Client: How does a nanobody hold a site where greasy leucine and methionine side chains are mixed with small polar residues and exposed backbone? The target is YcgR, the c-di-GMP-binding flagellar brake protein from Marinobacter.

Target sequence: MQVNAGIQITDSSGETFTGTCIDLSATGMQLLVDRPMEVGATLSTRMDSADAQVAALETECEVMRCQQQDDGYLLGVNITRLAQ

Starting nanobody: EVQLVESGGGLVQAGDSLRLSCTASGRLASNEAVAWFRQAPGKEREFVSVIRWSDGGTDYADSVRGRFSISADSAKNTVYLQMNSLKPEDTAVYYCAVGLDFPGFDLRAAESYLHWGQGTQVTVSS

Predicted complex (target, then binder):
């Protein structure tokens, strides 16, 4: 599902930054970010829903690929669990 | 990781009842749903029922509506499927699954589900 929404990302060091969630499935995401990330790195994410009645989507993910793009880095991540 | 364990399957006669249980190894989030799917020999896996963790909302496949009832005990991280008036065509392996309850995702579609149990066999003889 194409989403194109802002997403808050927290890396394993606890640093939080913002990217764009391009595409979302039950098992993974494509994220556009301003920095490269290593394959195998773990991330926590938080994405608000456009519907205010729906709780934010919080996930734990693993980076599966990282591709440099004109406007940043495109990450493919697997969702390892949904968090509260 | 969330792990799912199904139980309660068995061999019964047409008209009998069974109750399946699915216990999750960890707490489920409000944006998760728990579903039952089933797969009969030689057939594709099909949706049976779902319960949304946020509000307890439920849905059922037409073939089981009125006969099956899904419920949850959130304190035990457990979902139940009460199956009444069983028919031979209900014979299948029943799978518990946890998936994404989020706008744009179809809770009847297997693609919405991240974690799957190993399945429990239900056999209904005539």
């Amino acid at each position: 599902m194409q989403v194109n929404a802002g997403i808050q990302i927290t890396d394993s060091s606890g640093e939080t930054f913002t990217g764009t969630c391009i595409d979302l499935s039950a098992t993974g995401m494509q994220l556009l970010v301003d920095r490269p990330m290593e394959v195998g790195a773990t991330l926590s994410t938080r994405m608000d829903s456009a519907d205010a009645q729906v709780a934010a989507l919080e996930t734990e993910c693993e980076v599966m690929r990282c591709q440099q793009q004109d406007d940043g880095y495109l990450l493919g991540v697997n969702i390892t669990r949904l968090a509260q | 990781e969330v792990q799912l364990v199904e139980s309660g399957g068995g061999l019964v006669q047409a008209g009998d009842s069974l109750r399946l249980s699915c216990t999750a190894s960890g707490r489920l989030a409000s944006n998760e749903a728990v579903a039952w799917f089933r797969q009969a020999p030689g057939k594709e896996r099909e949706f049976v029922s779902v319960i949304r963790w946020s509000d307890g909302g439920t849905d059922y496949a037409d073939s089981v509506r009125g006969r099956f009832s899904i419920s949850a005990d959130s304190a035990k991280n457990t979902v139940y499927l009460q199956m009444n008036s069983l028919k031979p065509e209900d014979t299948a392996v029943y799978y518990c699954a946890v998936g994404l309850d989020f706008p744009g995702f179809d809770l009847r579609a297997a693609e919405s589900y991240l974690h799957w149990g190993q399945g429990t066999q239900v056999t209904v003889s005539s």

Consultant: It has to cover nonpolar surface without stranding polar groups away from water. All structures and binding changes here are computed, and none is confirmed by measurement. Numbering is sequential along each chain, not an antibody scheme. Each mutant is compared with the template, the best design so far.

Client: Take L100I with Y113H, both in the binder's CDR3. Leu100 rests against target Ala26, Leu57 and Leu82, while Tyr113 only grazes Ala26.

Consultant: The modelled interface improves greatly, and this mutant becomes the template. Ile100 keeps Ala26 and Leu82, and His113 still grazes Ala26. The binder's Phe105 gains target Ala26, and its Asn31 trades a hydrogen bond to the Ala56 backbone for contact with Leu57. Binder Phe102 and Leu114 lose contact with Leu24 and Thr27, respectively. CDR3 may settle differently, but neither mutation can be credited alone.

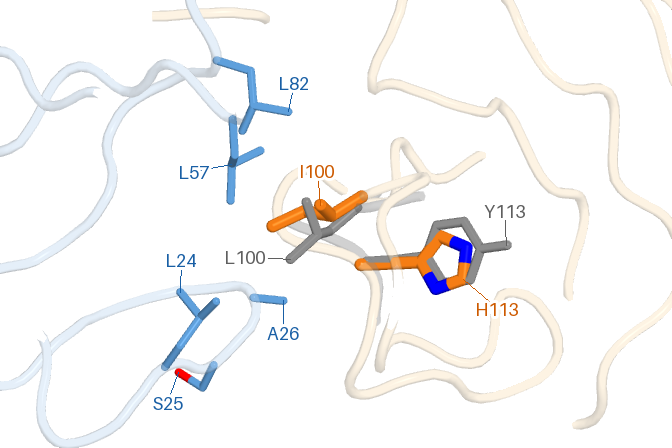
L100I and Y113H near target Ala26, Leu57 and Leu82, with old side chains gray, new ones orange and target residues blue. The close-ups each come from a single predicted structure, whose polar contacts are dashed; the text counts only contacts that most of the models share.

Client: What about S30L in CDR1? Ser30 has no steady contact with the target.

Consultant: Predicted binding is essentially unchanged, so the serine stays. Leu30 merely brushes target Gln84, probably burying too little to matter.

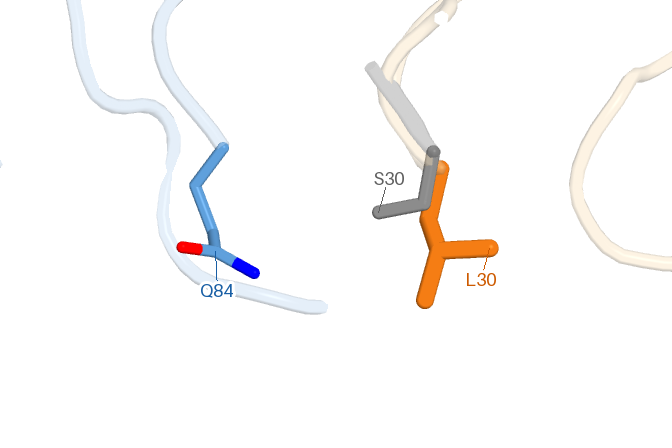
S30L beside target Gln84.

Client: Suppose S30G comes with I100Q, replacing the isoleucine that lies against target Ala26 and Leu82.

Consultant: That pair is predicted to weaken binding sharply, and no reliable bound arrangement emerges. A polar amide probably suits that nonpolar patch poorly, though the glycine could also contribute by loosening CDR1.

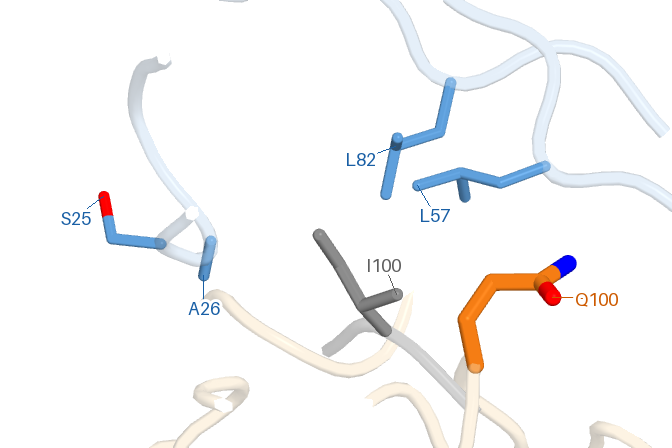
I100Q with target Ala26, Leu57 and Leu82.

Client: And L114F? Leu114, in CDR3, skims target Ala26, Thr27, Ile79, Arg81 and Leu82.

Consultant: The modelled interface deteriorates badly. Phe114 presses against Ala26 and Leu82, and binder Ile100 reaches Leu57, but binder Ala29 loses Gln84 and Phe105 loses Ala26. The ring may gain its contacts by displacing its neighbors.

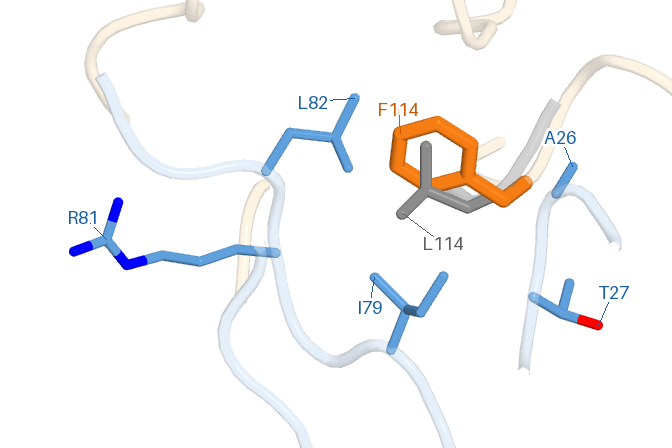
L114F near target Ala26, Arg81 and Leu82.

Client: How about S30G with F105L? Ser30 is free of the target, while Phe105 covers its Met1, Leu24, Ser25 and Ala26.

Consultant: This mutant is expected to be a much weaker binder, with no dependable placement on the target. Leucine may be unable to span what the flat ring covers, although the glycine's share is unknown.

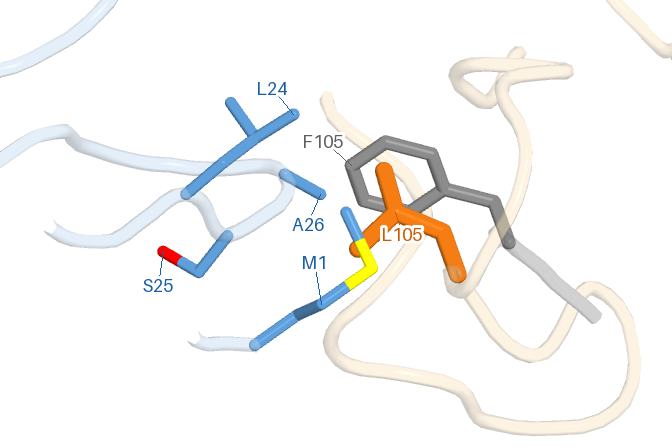
F105L with target Met1, Leu24, Ser25 and Ala26.

Client: G104A adds just a methyl group in CDR3, where Gly104 lightly touches target Met1.

Consultant: It is computed to be strongly unfavorable. Ala104 sits against Met1 and binder Ile100 gains Leu57, so the contacts don't explain the result. Perhaps the loop needs a backbone shape that glycine adopts most easily.

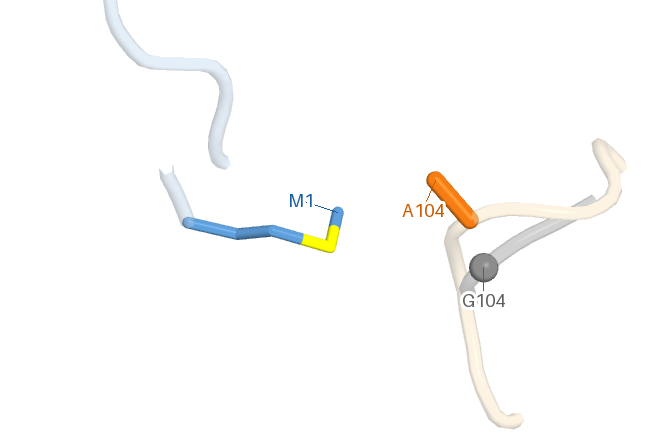
G104A beside target Met1.

Client: Consider A29F with F102I. Ala29, in CDR1, meets target Gln84, and Phe102, in CDR3, lies against Ser49, Val54 and Leu57.

Consultant: Predicted binding is greatly reduced, and the complex has no trustworthy geometry. Either the added bulk at 29 or the missing ring at 102 could be responsible.

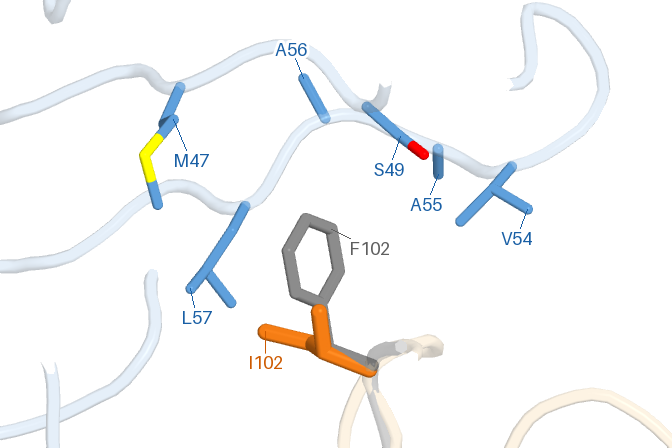
F102I laid onto the template's pose, near target Ser49, Val54 and Leu57.

Client: What if I100L restores the original leucine, alongside L114Y? Ile100 contacts target Ala26 and Leu82, which Leu114 also skims.

Consultant: The modelled interface deteriorates markedly. Leu100 makes only glancing contacts, while Tyr114 rests on Ala26. Binder Arg27 gains Gln84, Phe102 gains Leu24, and Asn31 hydrogen-bonds to the Ala55 backbone. Yet Ala29 loses Gln84 and Phe105 loses Ala26, just as with L114F. That suggests a ring at 114 is disruptive, though the reversion may also cost something.

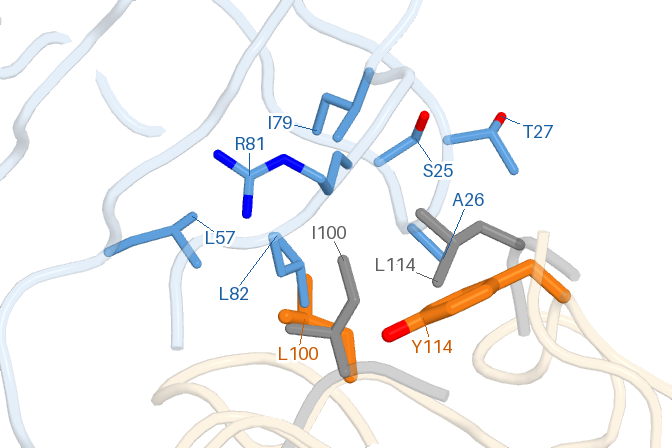
I100L and L114Y near target Ala26, Leu57 and Leu82.

Client: G104D puts a charge where the glycine brushes target Met1.

Consultant: Predicted binding is reduced, though less than with alanine. Asp104 also lies against Met1. Aspartate tolerates glycine-like backbone angles somewhat better than alanine does, which would fit a constraint on loop shape.

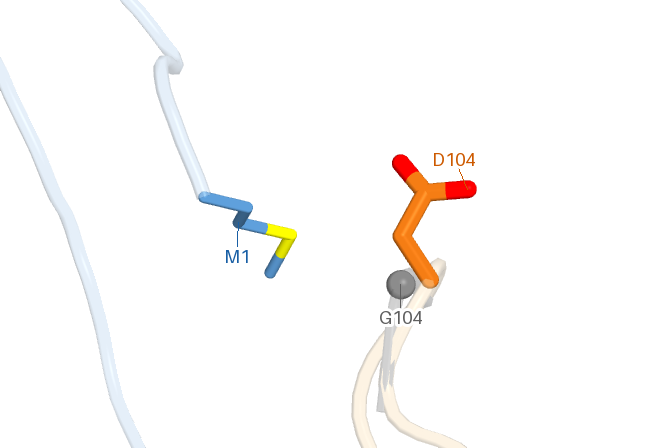
G104D beside target Met1.

Client: What does F102I do by itself, removing the ring from target Ser49, Val54 and Leu57?

Consultant: It is predicted to weaken binding severely, leaving no credible pose. So this mutation suffices for a large loss without A29F. A short, branched side chain probably cannot fill the space the ring occupies.

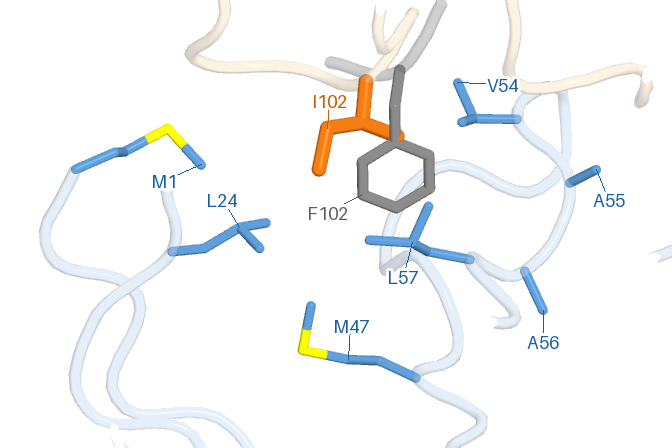
F102I near target Met47, Val54 and Leu57.

Client: And I100G, taking away the side chain that meets target Ala26 and Leu82?

Consultant: That is computed to be highly unfavorable, and the binder's position becomes uncertain. Glycine likely leaves a gap and a floppier loop. Together with the glutamine mutant, this points to a need for nonpolar bulk here.

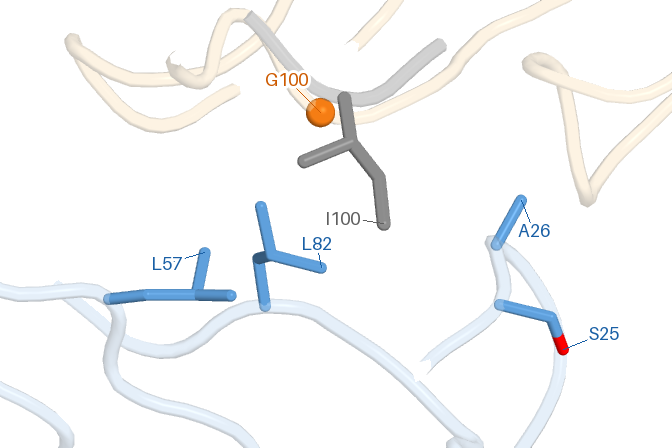
I100G laid onto the template's pose, near target Ala26, Leu57 and Leu82.

Client: F102W changes the ring that faces target Ser49, Val54 and Leu57.

Consultant: This mutant is expected to be a stronger binder and becomes the template. Trp102 keeps Ser49 and Leu57, gives up Val54, reaches Leu24 and Met47, and hydrogen-bonds to the Ala55 backbone. Indole seems to suit this mixed surface, offering a broader nonpolar face plus an NH donor that phenylalanine lacks.

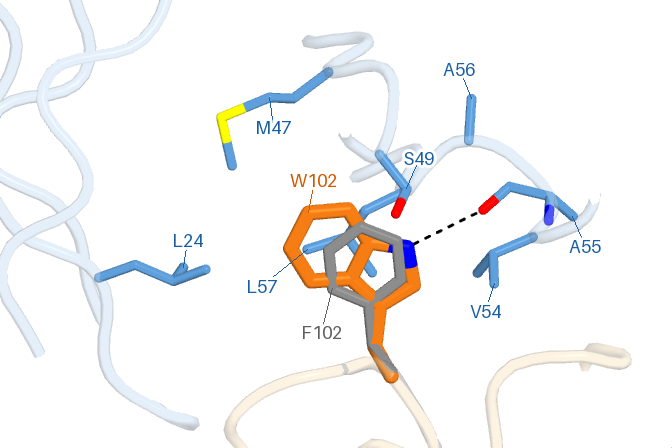
F102W with target Leu24, Met47, Ser49, Ala55 and Leu57.

Client: Now S30G with W102I. Ser30 grazes target Gln84 in this template, and Trp102 has the contacts you just described.

Consultant: Predicted binding is drastically reduced, with no convincing docked arrangement. Isoleucine offers neither ring nor donor, and its earlier result alone makes it the likelier cause.

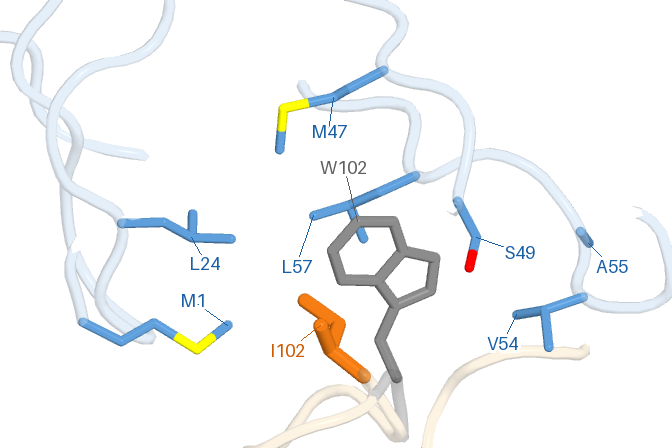
W102I laid onto the template's pose, near target Leu24, Met47, Ala55 and Leu57.

Client: How does L114F fare with tryptophan at 102? Leu114 still skims the target around Ala26, Ile79 and Leu82.

Consultant: The modelled interface again deteriorates greatly. Phe114 settles against Ala26 and Leu82, while binder Phe105 loses Ala26 and Ile100 swaps Leu82 for Leu57. Trp102 gains Asp48 and Val54 but loses its hydrogen bond. The new ring appears to compete for surface the binder already uses.

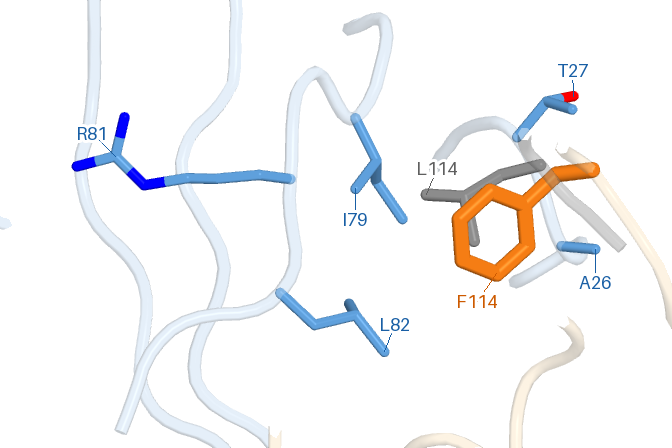
L114F near target Ala26, Ile79 and Leu82.

Client: What about S112M? Ser112, in CDR3, makes only faint contact with target Ala26.

Consultant: It is predicted to weaken binding substantially. Met112 still only grazes Ala26, while binder Phe105 loses that residue, and Trp102 gains Val54 but loses its bond to Ala55. The longer side chain may shift the loop without burying anything useful.

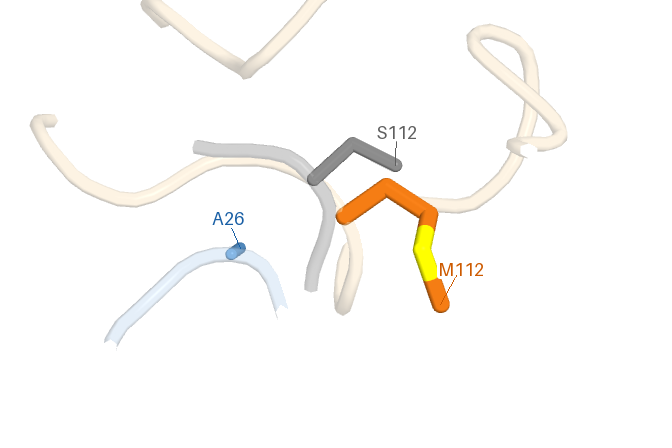
S112M beside target Ala26.

Client: Take A29P with G104R. Ala29 touches target Gln84, and Gly104 brushes Met1.

Consultant: The combination is computed to be very unfavorable. Pro29 spreads across Leu82, Ala83 and Gln84, and Arg104 contacts Met1 and hydrogen-bonds to the target's Gln2 backbone. Binder Ile100 gains Leu57, while Trp102 shifts toward Asp48 and Val54, losing Leu24 and its hydrogen bond. The other substitutions at 104 cast suspicion on the arginine, but the proline isn't cleared.

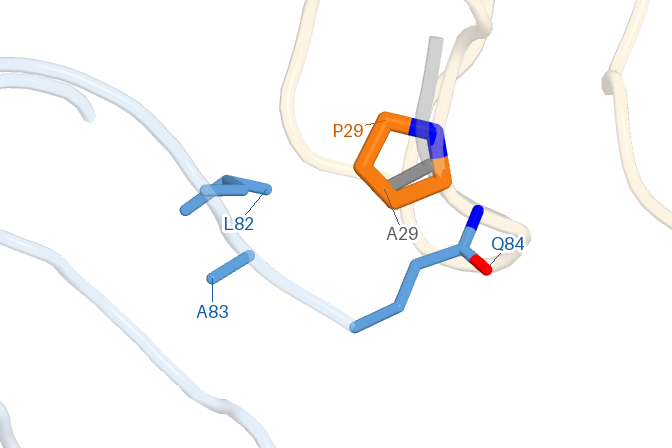
A29P with target Leu82, Ala83 and Gln84.

Client: And F105I, where the ring covers target Met1, Leu24, Ser25 and Ala26?

Consultant: Expect a far weaker binder, for which no reliable pose is found. This time the mutation stands alone, and it agrees with the leucine mutant: being hydrophobic is apparently not enough without the ring's breadth.

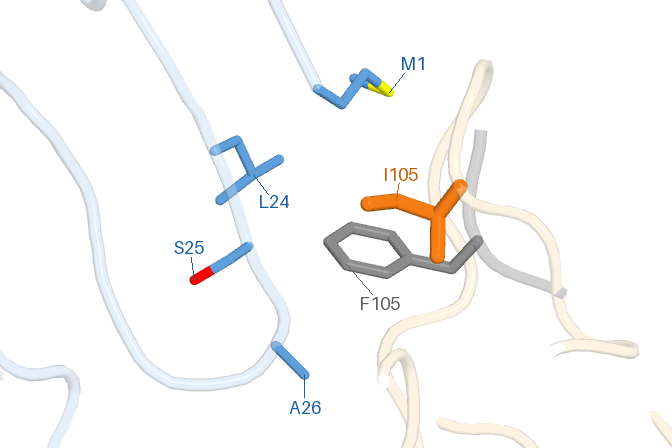
F105I with target Met1, Leu24, Ser25 and Ala26.

Client: Suppose S30N joins L114I. Ser30 grazes target Gln84, and Leu114 skims the stretch including Ala26 and Leu82.

Consultant: Predicted binding is much reduced. Asn30 has no steady contact, while Ile114 sits against Ala26 and Leu82. The contacts offer no clear explanation, and neither mutation is isolated. Still, every replacement at 114 leans onto Ala26, so crowding there is plausible.

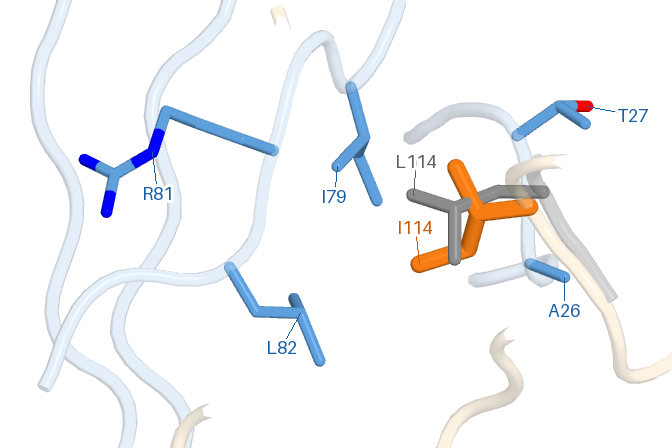
L114I near target Ala26, Ile79 and Leu82.

Client: What does A29L do, lengthening the side chain that touches target Gln84?

Consultant: It is predicted to strengthen binding, and the mutation is kept. Leu29 covers Leu82, Ala83 and Gln84. Elsewhere in the binder, Trp102 gains Asp48, Leu114 gains Ile79 and His115 gains Arg81. Leucine probably reaches nonpolar surface beyond alanine's range. Proline meets the same residues, but its accompanying mutation prevents a fair comparison.

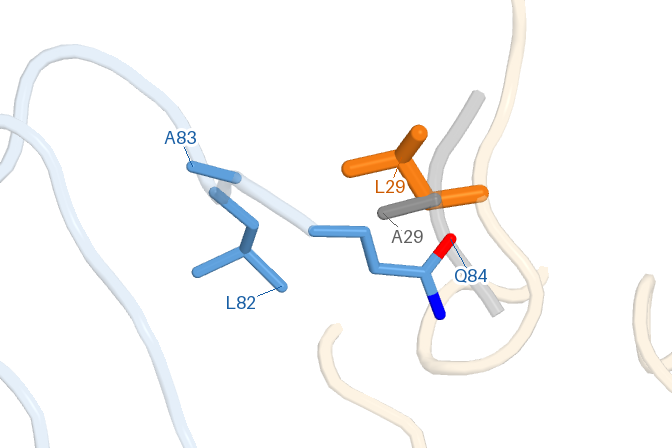
A29L with target Leu82, Ala83 and Gln84.

Client: Which design is best overall?

Consultant: The one carrying A29L, L100I, F102W and Y113H. Its predicted binding is greatly improved over the start, and its interface is modelled with confidence.

Final sequence: EVQLVESGGGLVQAGDSLRLSCTASGRLLSNEAVAWFRQAPGKEREFVSVIRWSDGGTDYADSVRGRFSISADSAKNTVYLQMNSLKPEDTAVYYCAVGIDWPGFDLRAAESHLHWGQGTQVTVSS

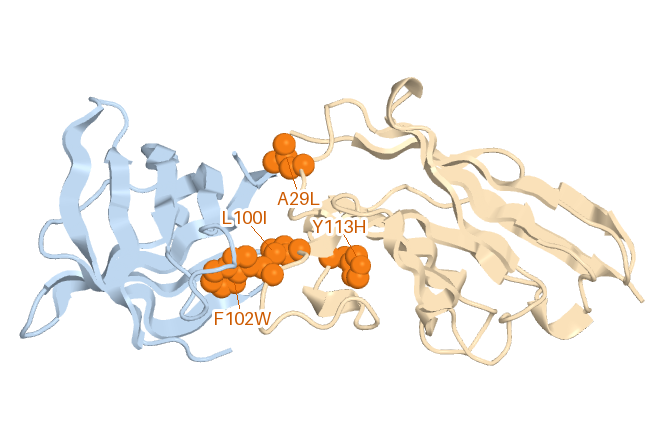
The final complex, with the target pale blue, the binder pale orange and side chains that differ from the start as orange spheres.

Client: So what does this target want from a binder?

Consultant: The predictions favor a nonpolar CDR3 core with particular shapes. Position 102 wants an aromatic, with tryptophan the best tried, lying against target Leu24, Met47 and Leu57 and bonding to the Ala55 backbone. Position 105 wants phenylalanine across target Met1, Leu24, Ser25 and Ala26. Position 100 wants nonpolar bulk against Ala26 and Leu82, supplied by isoleucine, whose benefit is never separated from that of His113. In CDR1, leucine at 29 covers the target's terminal residues, Leu82 to Gln84.

They also favor keeping the binder's Gly104, Ser112 and Leu114, while position 30 shows no gain. Avoid smaller aliphatic replacements for the rings at 102 and 105, glycine or probably a polar group at 100, and rings at 114. Extra contact at one position is often computed to be unfavorable here, especially when it disturbs the core.